# Reading a nanobody interface, edit by edit

The target is a DUF4926 domain-containing protein from Cytophagales.

Target sequence: MKFKLFSRAVLTKDFPEYGLKKGDMGVIVEYVARSSAEDGYIIEIFDAQGQTVDVVPLMESDLEHPRPNTVLTYRELKRAA

Starting nanobody, numbered sequentially along the chain: EVQLVESGGGLVQPGGSLTLSCAASGFTVSSVMMAWYRQAPGKKRELVAGILVSGGTFYMDSVKGRFTISRDNAKNSVYLQMNSLRAEDTAVYYCAAYADLDDLFRTYWGQGTLVTVSS

Folding the sequences together gives this model.
Amino acid sequence: MKFKLFSRAVLTKDFPEYGLKKGDMGVIVEYVARSSAEDGYIIEIFDAQGQTVDVVPLMESDLEHPRPNTVLTYRELKRAA
Amino acid sequence: EVQLVESGGGLVQPGGSLTLSCAASGFTVSSVMMAWYRQAPGKKRELVAGILVSGGTFYMDSVKGRFTISRDNAKNSVYLQMNSLRAEDTAVYYCAAYADLDDLFRTYWGQGTLVTVSS
């Protein structure tokens, strides 16, 4: 298990289907062991005010640990009609 | 075969209450994270509430204190108790399961149940 439950994780690529981009951050809320495929995680995504925006299933390779000596910035989410 | 079947939607006045139900088949609701989403006309589907495998719960801010998600493992069902309903709660409500079923790890959706809050 590469990520601990309730730890922070950063997206390694864009996910247009969720409206998320590389560098977006979330929190691990579930781990899903998969016997014949890459392990999965369920990620809770928050906005800059700490409100839950979404919860999404991602693969282990879609995530990385936050790096040292980085500061958080933010971007505006587009709300499609 | 995996199925999620929502029920309990309807027309209710502001300040009223409804209980939504989601009956699951083809998997055990306690083995995966379950959630409720909603979609109002012309808007993107949005998360409302979720319940973790552990039983921990979380809510979007606008429904905290008004909505409660729960799970009944004996009935293999998930519920959304909605109190103090407001016009902005009007939407189609969807049950969701975050599961690895048939080697496909993704979100599985029900067909939705309509909740209309109007005077």

Every structure and binding effect described here is a computational prediction, not a measurement.

## 1. L52→Y, Y98→T and D100→K

In the starting binder, our first parent, L52 in CDR2 rests against target V29 and E30. In CDR3, Y98 touches target I42, V55 and P57 and hydrogen-bonds to the V55 backbone, while D100 forms a salt bridge with target R34. What happens with L52→Y, Y98→T and D100→K together?

Result: The predicted effect is strongly negative. The variant cannot be placed reliably on the target, so its contacts cannot show which edit is responsible.

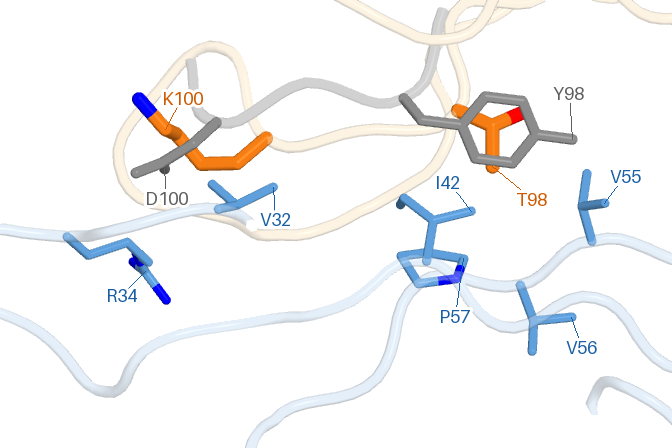
Y98→T and D100→K near target R34, I42, V55 and P57, with old side chains gray, new ones orange and target residues blue. The close-ups each come from a single predicted structure, whose polar contacts are dashed; the text goes by what most predictions agree on, which may be fewer bonds.

## 2. D100→K

What does D100→K do alone, reversing the charge that pairs with target R34?

Result: It is predicted to be very damaging, again with no dependable binding position. Lysine probably replaces attraction to the arginine with repulsion.

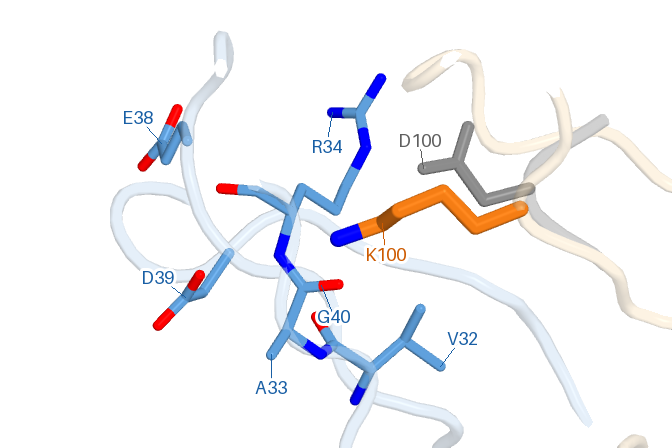
D100→K, overlaid on the parent's pose, near target V32, R34, E38 and D39.

## 3. L104→Y

Binder L104 in CDR3 only grazes target R34. How does the larger side chain of L104→Y fare?

Result: The edit is predicted to be harmless but no help, and the parent stays. Tyrosine also just brushes R34, suggesting a position at the edge of the interface.

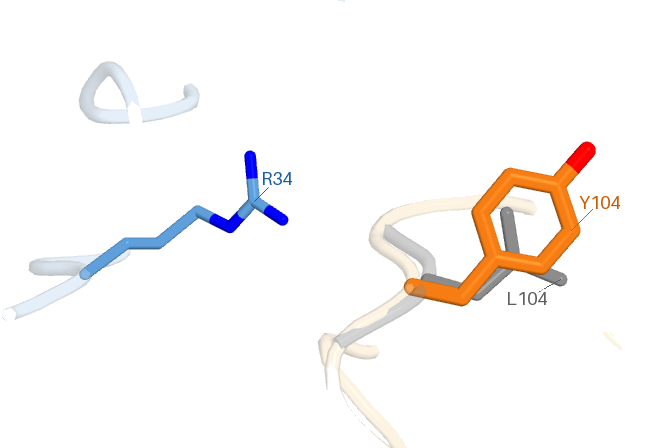
L104→Y beside target R34.

## 4. L52→Y

Binder L52 lies against target V29 and E30. What comes of L52→Y by itself, which supplies a ring and a hydroxyl?

Result: It is predicted to strengthen binding, and this variant becomes the parent. Y52 keeps V29 and trades the E30 contact for a hydrogen bond to target E44, while binder M33 also reaches V29. These gains appear to outweigh binder Y98 losing its bond to the target V55 backbone and its contact with P57.

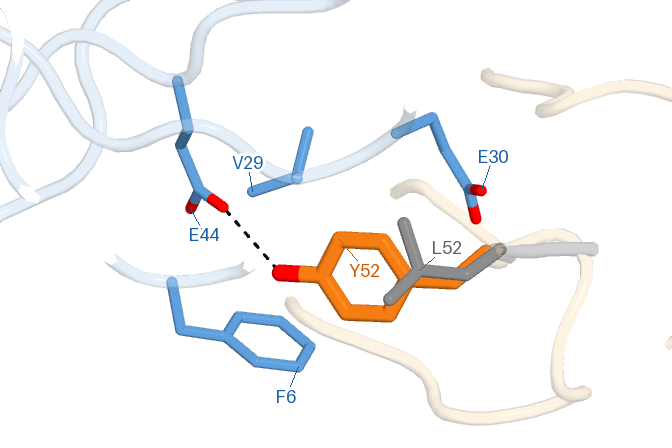
L52→Y among target F6, V29, E30 and E44.

## 5. Y52→L, F58→L and Y98→I

Binder Y52 now engages target V29 and E44, F58 in CDR2 touches target T52 and V55, and Y98 touches target I42 and V55. What if the reversal Y52→L comes with F58→L and Y98→I?

Result: The variant comes out ahead in the prediction, and all three edits carry forward into the new parent. Binder L52 returns to target V29 and E30, binder L58 meets target E44 and V55, and I98 spans target I42, V55 and P57. Branched aliphatic side chains may fit this largely hydrophobic strand surface better than rings do. Since tyrosine was favored at 52 alone, the gain probably comes from 58, 98 or both.

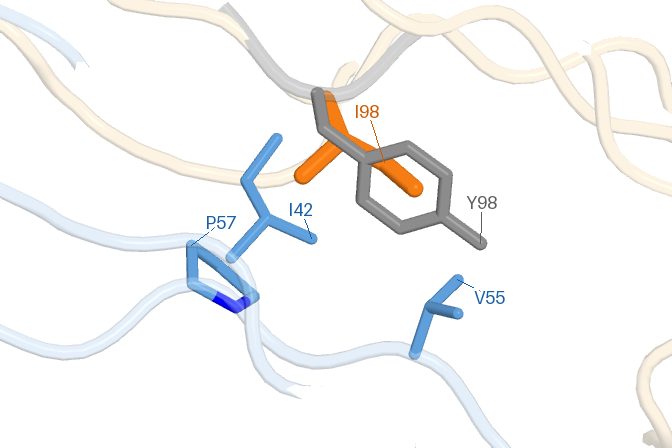
Y98→I beside target I42, V55 and P57.

## 6. Y59→H, D100→I and F105→Y

Binder Y59 in CDR2 skims target T52, and D100 pairs with target R34. F105 in CDR3 covers a broad target patch: V32, R34, G40, Y41, I42, P57, L58 and M59. How do Y59→H, D100→I and F105→Y fare?

Result: Together they are predicted to weaken binding greatly. The binder shifts: I100 takes over much of the phenylalanine's patch, Y105 keeps only target M59, and H59 has no lasting contact. Binder M33 also loses target E30 and I42. The missing salt bridge and the rearranged loop are plausible causes, though no edit is isolated.

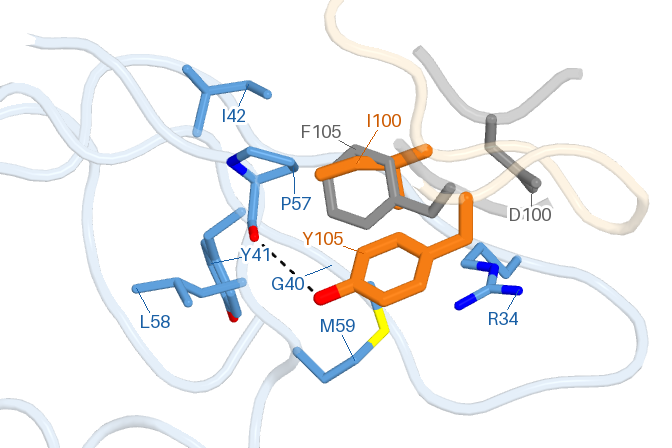
F105→Y and D100→I near target R34, G40, Y41, I42, P57 and M59.

## 7. F105→L

Binder F105 stretches from target V32 and R34 across to P57 and M59. What happens when F105→L removes the ring but keeps a hydrophobic side chain?

Result: The edit is predicted to be tolerated, without displacing the parent. Leucine retains target V32, R34, G40 and P57, so covering part of the patch may be enough.

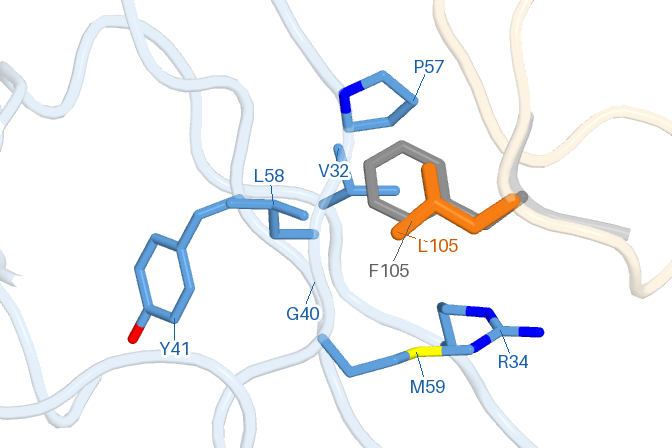
F105→L among target V32, R34, G40, Y41 and P57.

## 8. D103→N, R106→K and T107→Q

In CDR3, binder D103 hydrogen-bonds to target S36 and, through its own backbone, to target R34. Binder R106 and T107 hardly reach target P57. What follows from D103→N, R106→K and T107→Q?

Result: The prediction is essentially level, and the parent remains. N103 keeps the backbone bond but loses S36, and K106 stays peripheral. Q107 settles against P57 and bonds to the target V55 backbone. The gains and losses may cancel, or each may matter little.

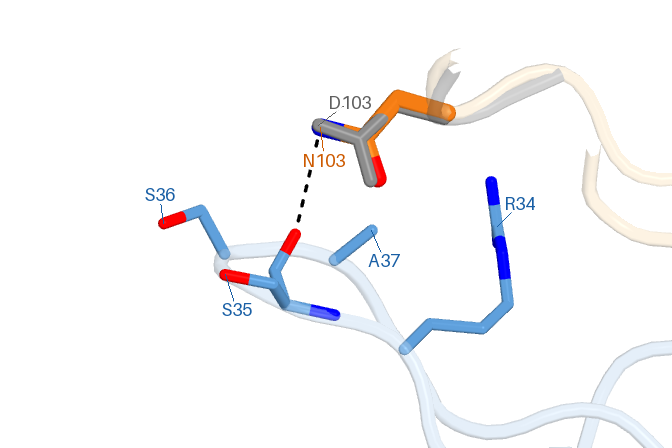
D103→N beside target R34, S35, S36 and A37.

## 9. V53→G, S54→G and L58→W

In CDR2, binder V53 leans on target E30 and bonds to it through the backbone, while S54 only brushes it. Binder L58 touches target E44 and V55. What is the effect of V53→G, S54→G and L58→W?

Result: This variant falls far behind in the prediction. G53 scarcely reaches E30, G54 has no stable contact, and W58 touches target T52 and V55. Binder M33 loses target E30, and L52 loses target V29. The glycines may loosen the loop, or tryptophan may be too bulky.

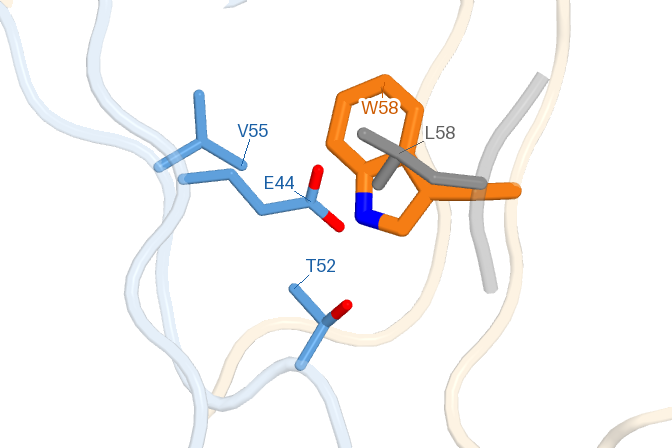
Binder L58→W near target E44, T52 and V55.

## 10. S31→K, A99→G and D103→G

Binder S31 in CDR1 and A99 in CDR3 make no consistent target contact, whereas D103 bonds to target R34 and S36. What do S31→K, A99→G and D103→G change?

Result: The predicted effect is neutral, so the edits are not kept. Positions 31 and 99 remain uninvolved, and binder I98 loses target V55. G103 gives up S36 but preserves the R34 bond, as a backbone interaction needs no side chain.

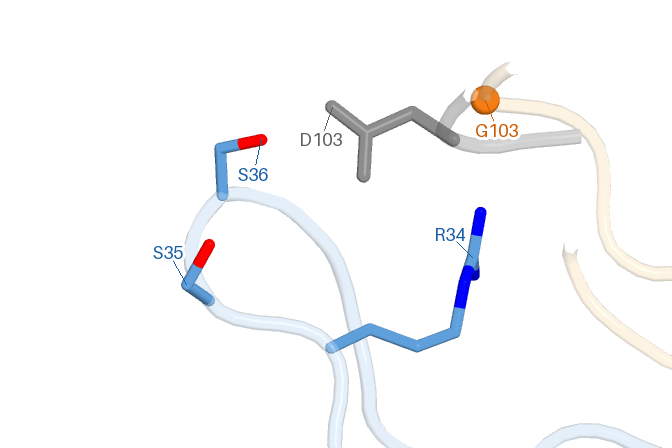
D103→G beside target R34, S35 and S36.

## 11. D100→F

Binder D100 both touches target R34 and complements its charge. How does an uncharged ring compare in D100→F?

Result: The edit is predicted to be harmful. F100 contacts target V32, R34 and M59, but the salt bridge is gone. Binder M33, L58 and D103 also lose target E30, E44 and S36, respectively. Extra hydrophobic contact apparently cannot replace the charge pair.

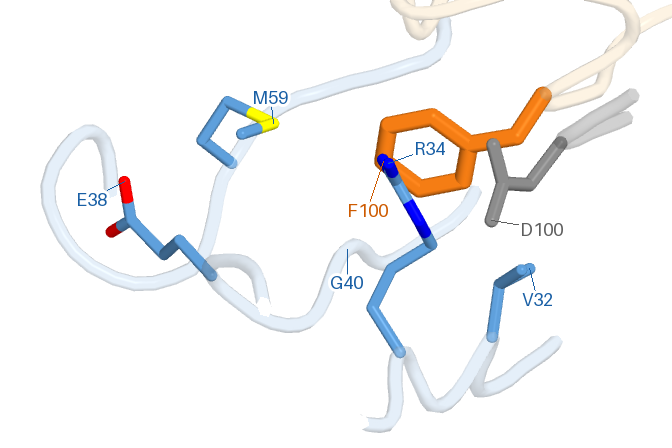
D100→F near target V32, R34, E38, G40 and M59.

## 12. L58→Q, I98→F and F105→V

Binder L58 meets target E44 and V55, I98 spans target I42, V55 and P57, and F105 covers the neighboring patch. Where do L58→Q, I98→F and F105→V leave the design?

Result: The combination is predicted to be highly damaging. Q58 loses V55, F98 loses P57, and V105 keeps only target V32, R34, G40 and M59. Binder M33 also leaves target I42. Thinner hydrophobic packing across the site is the likely cause, with no single edit identifiable.

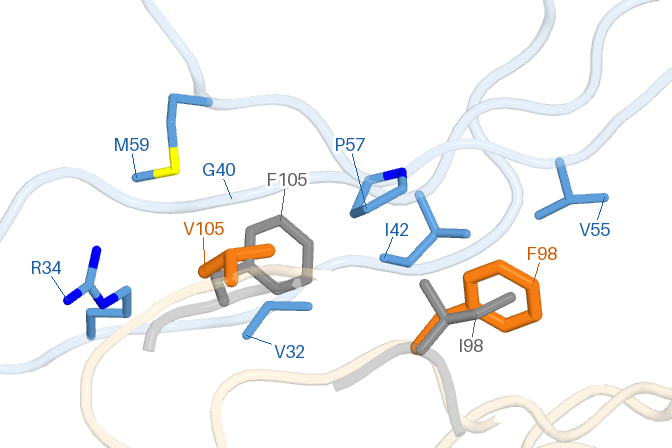
F105→V and I98→F near target V32, R34, I42, V55 and P57.

## 13. S54→T, F105→M and R106→L

Binder S54 and R106 lightly touch target E30 and P57, respectively, while F105 fills its broad patch. What should we expect of S54→T, F105→M and R106→L?

Result: The variant comes out behind in the prediction. T54 and L106 remain marginal, and M105 loses target Y41, I42 and L58. Binder M33 and L58 also lose target E30 and E44. Leucine at 105 shed similar contacts harmlessly, so the smaller footprint alone does not explain the decline.

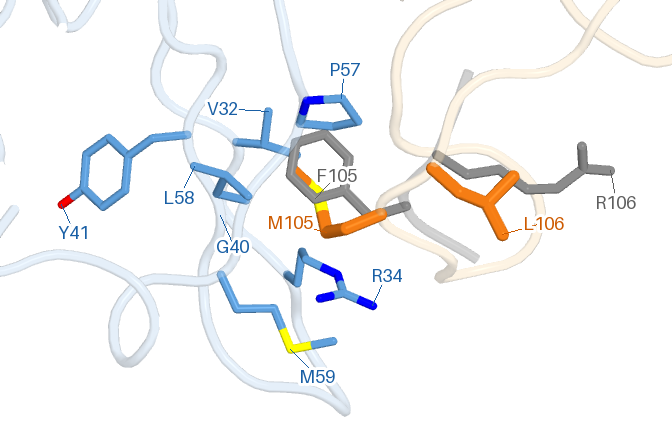
F105→M and R106→L near target V32, R34, P57 and M59.

## 14. I98→Y, D100→K and T107→A

Binder I98 sits on target I42, V55 and P57, D100 pairs with target R34, and T107 grazes target P57. How do I98→Y, D100→K and T107→A play out?

Result: They are predicted to weaken binding sharply. K100 puts its positive charge close to R34, and binder F105 loses that arginine. Y98 swaps packing against V55 for a bond to its backbone, and A107 stays marginal. Repulsion is the leading suspect, given the earlier outcome of D100→K alone.

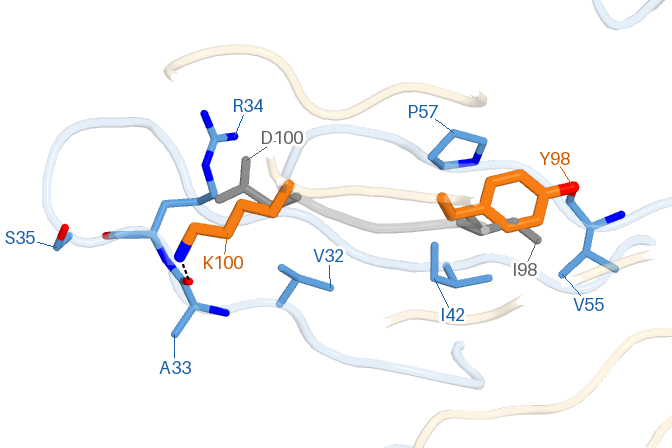
D100→K and I98→Y near target V32, R34, I42, V55 and P57.

## 15. L52→M, V53→T and D103→S

Binder L52 touches target V29 and E30, binder V53 holds target E30, and D103 bonds to target R34 and S36. What about L52→M, V53→T and D103→S?

Result: The set is predicted to be tolerated, and the parent stands. M52 makes leucine's contacts, T53 adds a hydrogen bond to E30, and S103 loses S36. The backbone bonds at 53 and 103 survive, which may explain why so little changes.

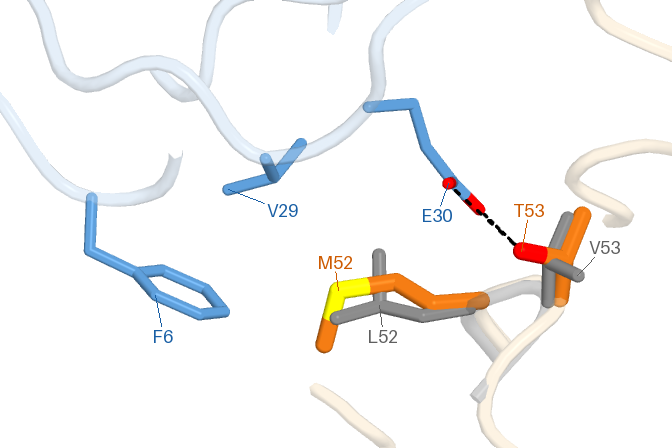
Binder L52→M and V53→T beside target F6, V29 and E30.

## 16. Y59→F

Binder Y59 makes only glancing contact with target T52. Does removing its hydroxyl with Y59→F matter?

Result: Predicted binding is about the same, and the edit is not adopted. F59 still skims T52, suggesting that the hydroxyl contributes little. Binder L58 loses target E44 without evident cost.

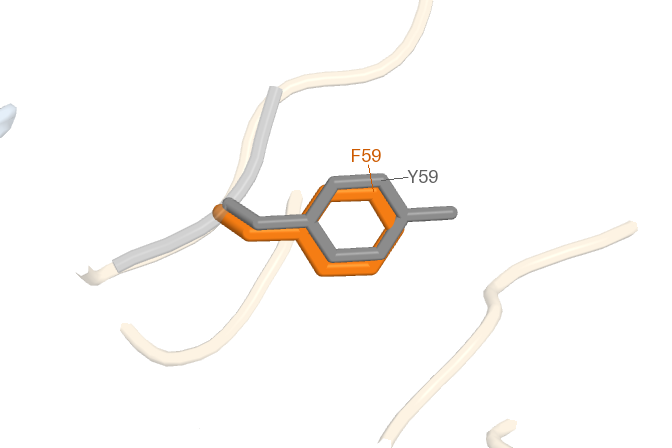
Y59→F, with no target residue near enough to draw.

## 17. S31→D, F105→L and R106→G

Binder S31 has no regular target partner, F105 covers the patch around target V32 and P57, and R106 just reaches P57. What results from S31→D, F105→L and R106→G?

Result: The variant draws level with the parent in the prediction and does not replace it. D31 remains unengaged, G106 stays peripheral, and L105 touches target V32, P57 and L58. Leucine again seems an adequate substitute for the ring.

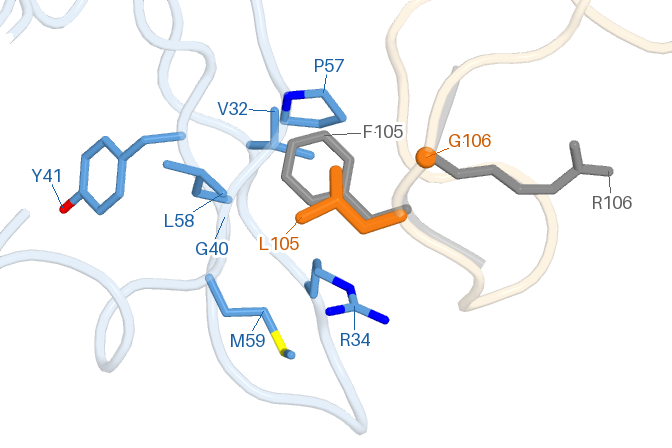
F105→L and R106→G near target V32, R34, P57 and L58.

## What this target wants from a binder

The best design is variant 5, which comes out far ahead of the start in the prediction and has a confidently modelled interface. Its net edits are F58→L and Y98→I.

Final sequence: EVQLVESGGGLVQPGGSLTLSCAASGFTVSSVMMAWYRQAPGKKRELVAGILVSGGTLYMDSVKGRFTISRDNAKNSVYLQMNSLRAEDTAVYYCAAIADLDDLFRTYWGQGTLVTVSS

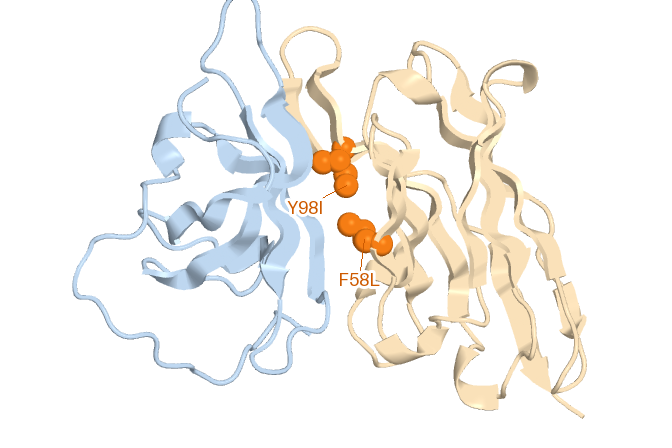
The final complex, with the target pale blue, the binder pale orange and side chains that differ from the start as orange spheres.

The predictions most clearly favor aspartate at binder position 100, opposite target R34. They also favor hydrophobic coverage of target I42, V55 and P57, with leucine at binder 58 and isoleucine at 98, although their separate contributions are unknown. At 105, phenylalanine or leucine serves.

In CDR2, position 52 accommodates leucine or methionine against target V29, and tyrosine is predicted to help in the starting background. Valine or threonine at 53 maintains the backbone bond to target E30. Binder M33 and framework residues Y37, K44, L47 and D61 complete the modelled interface, but no variant tests them.

Binder positions 31, 59, 99, 104, 106 and 107 appear more permissive, as does 103, whose backbone keeps its bond to target R34. The predictions argue against lysine or a hydrophobic residue at 100, against combining glycines at 53 and 54 with tryptophan at 58, and against eroding the packing at 58, 98 and 105 together.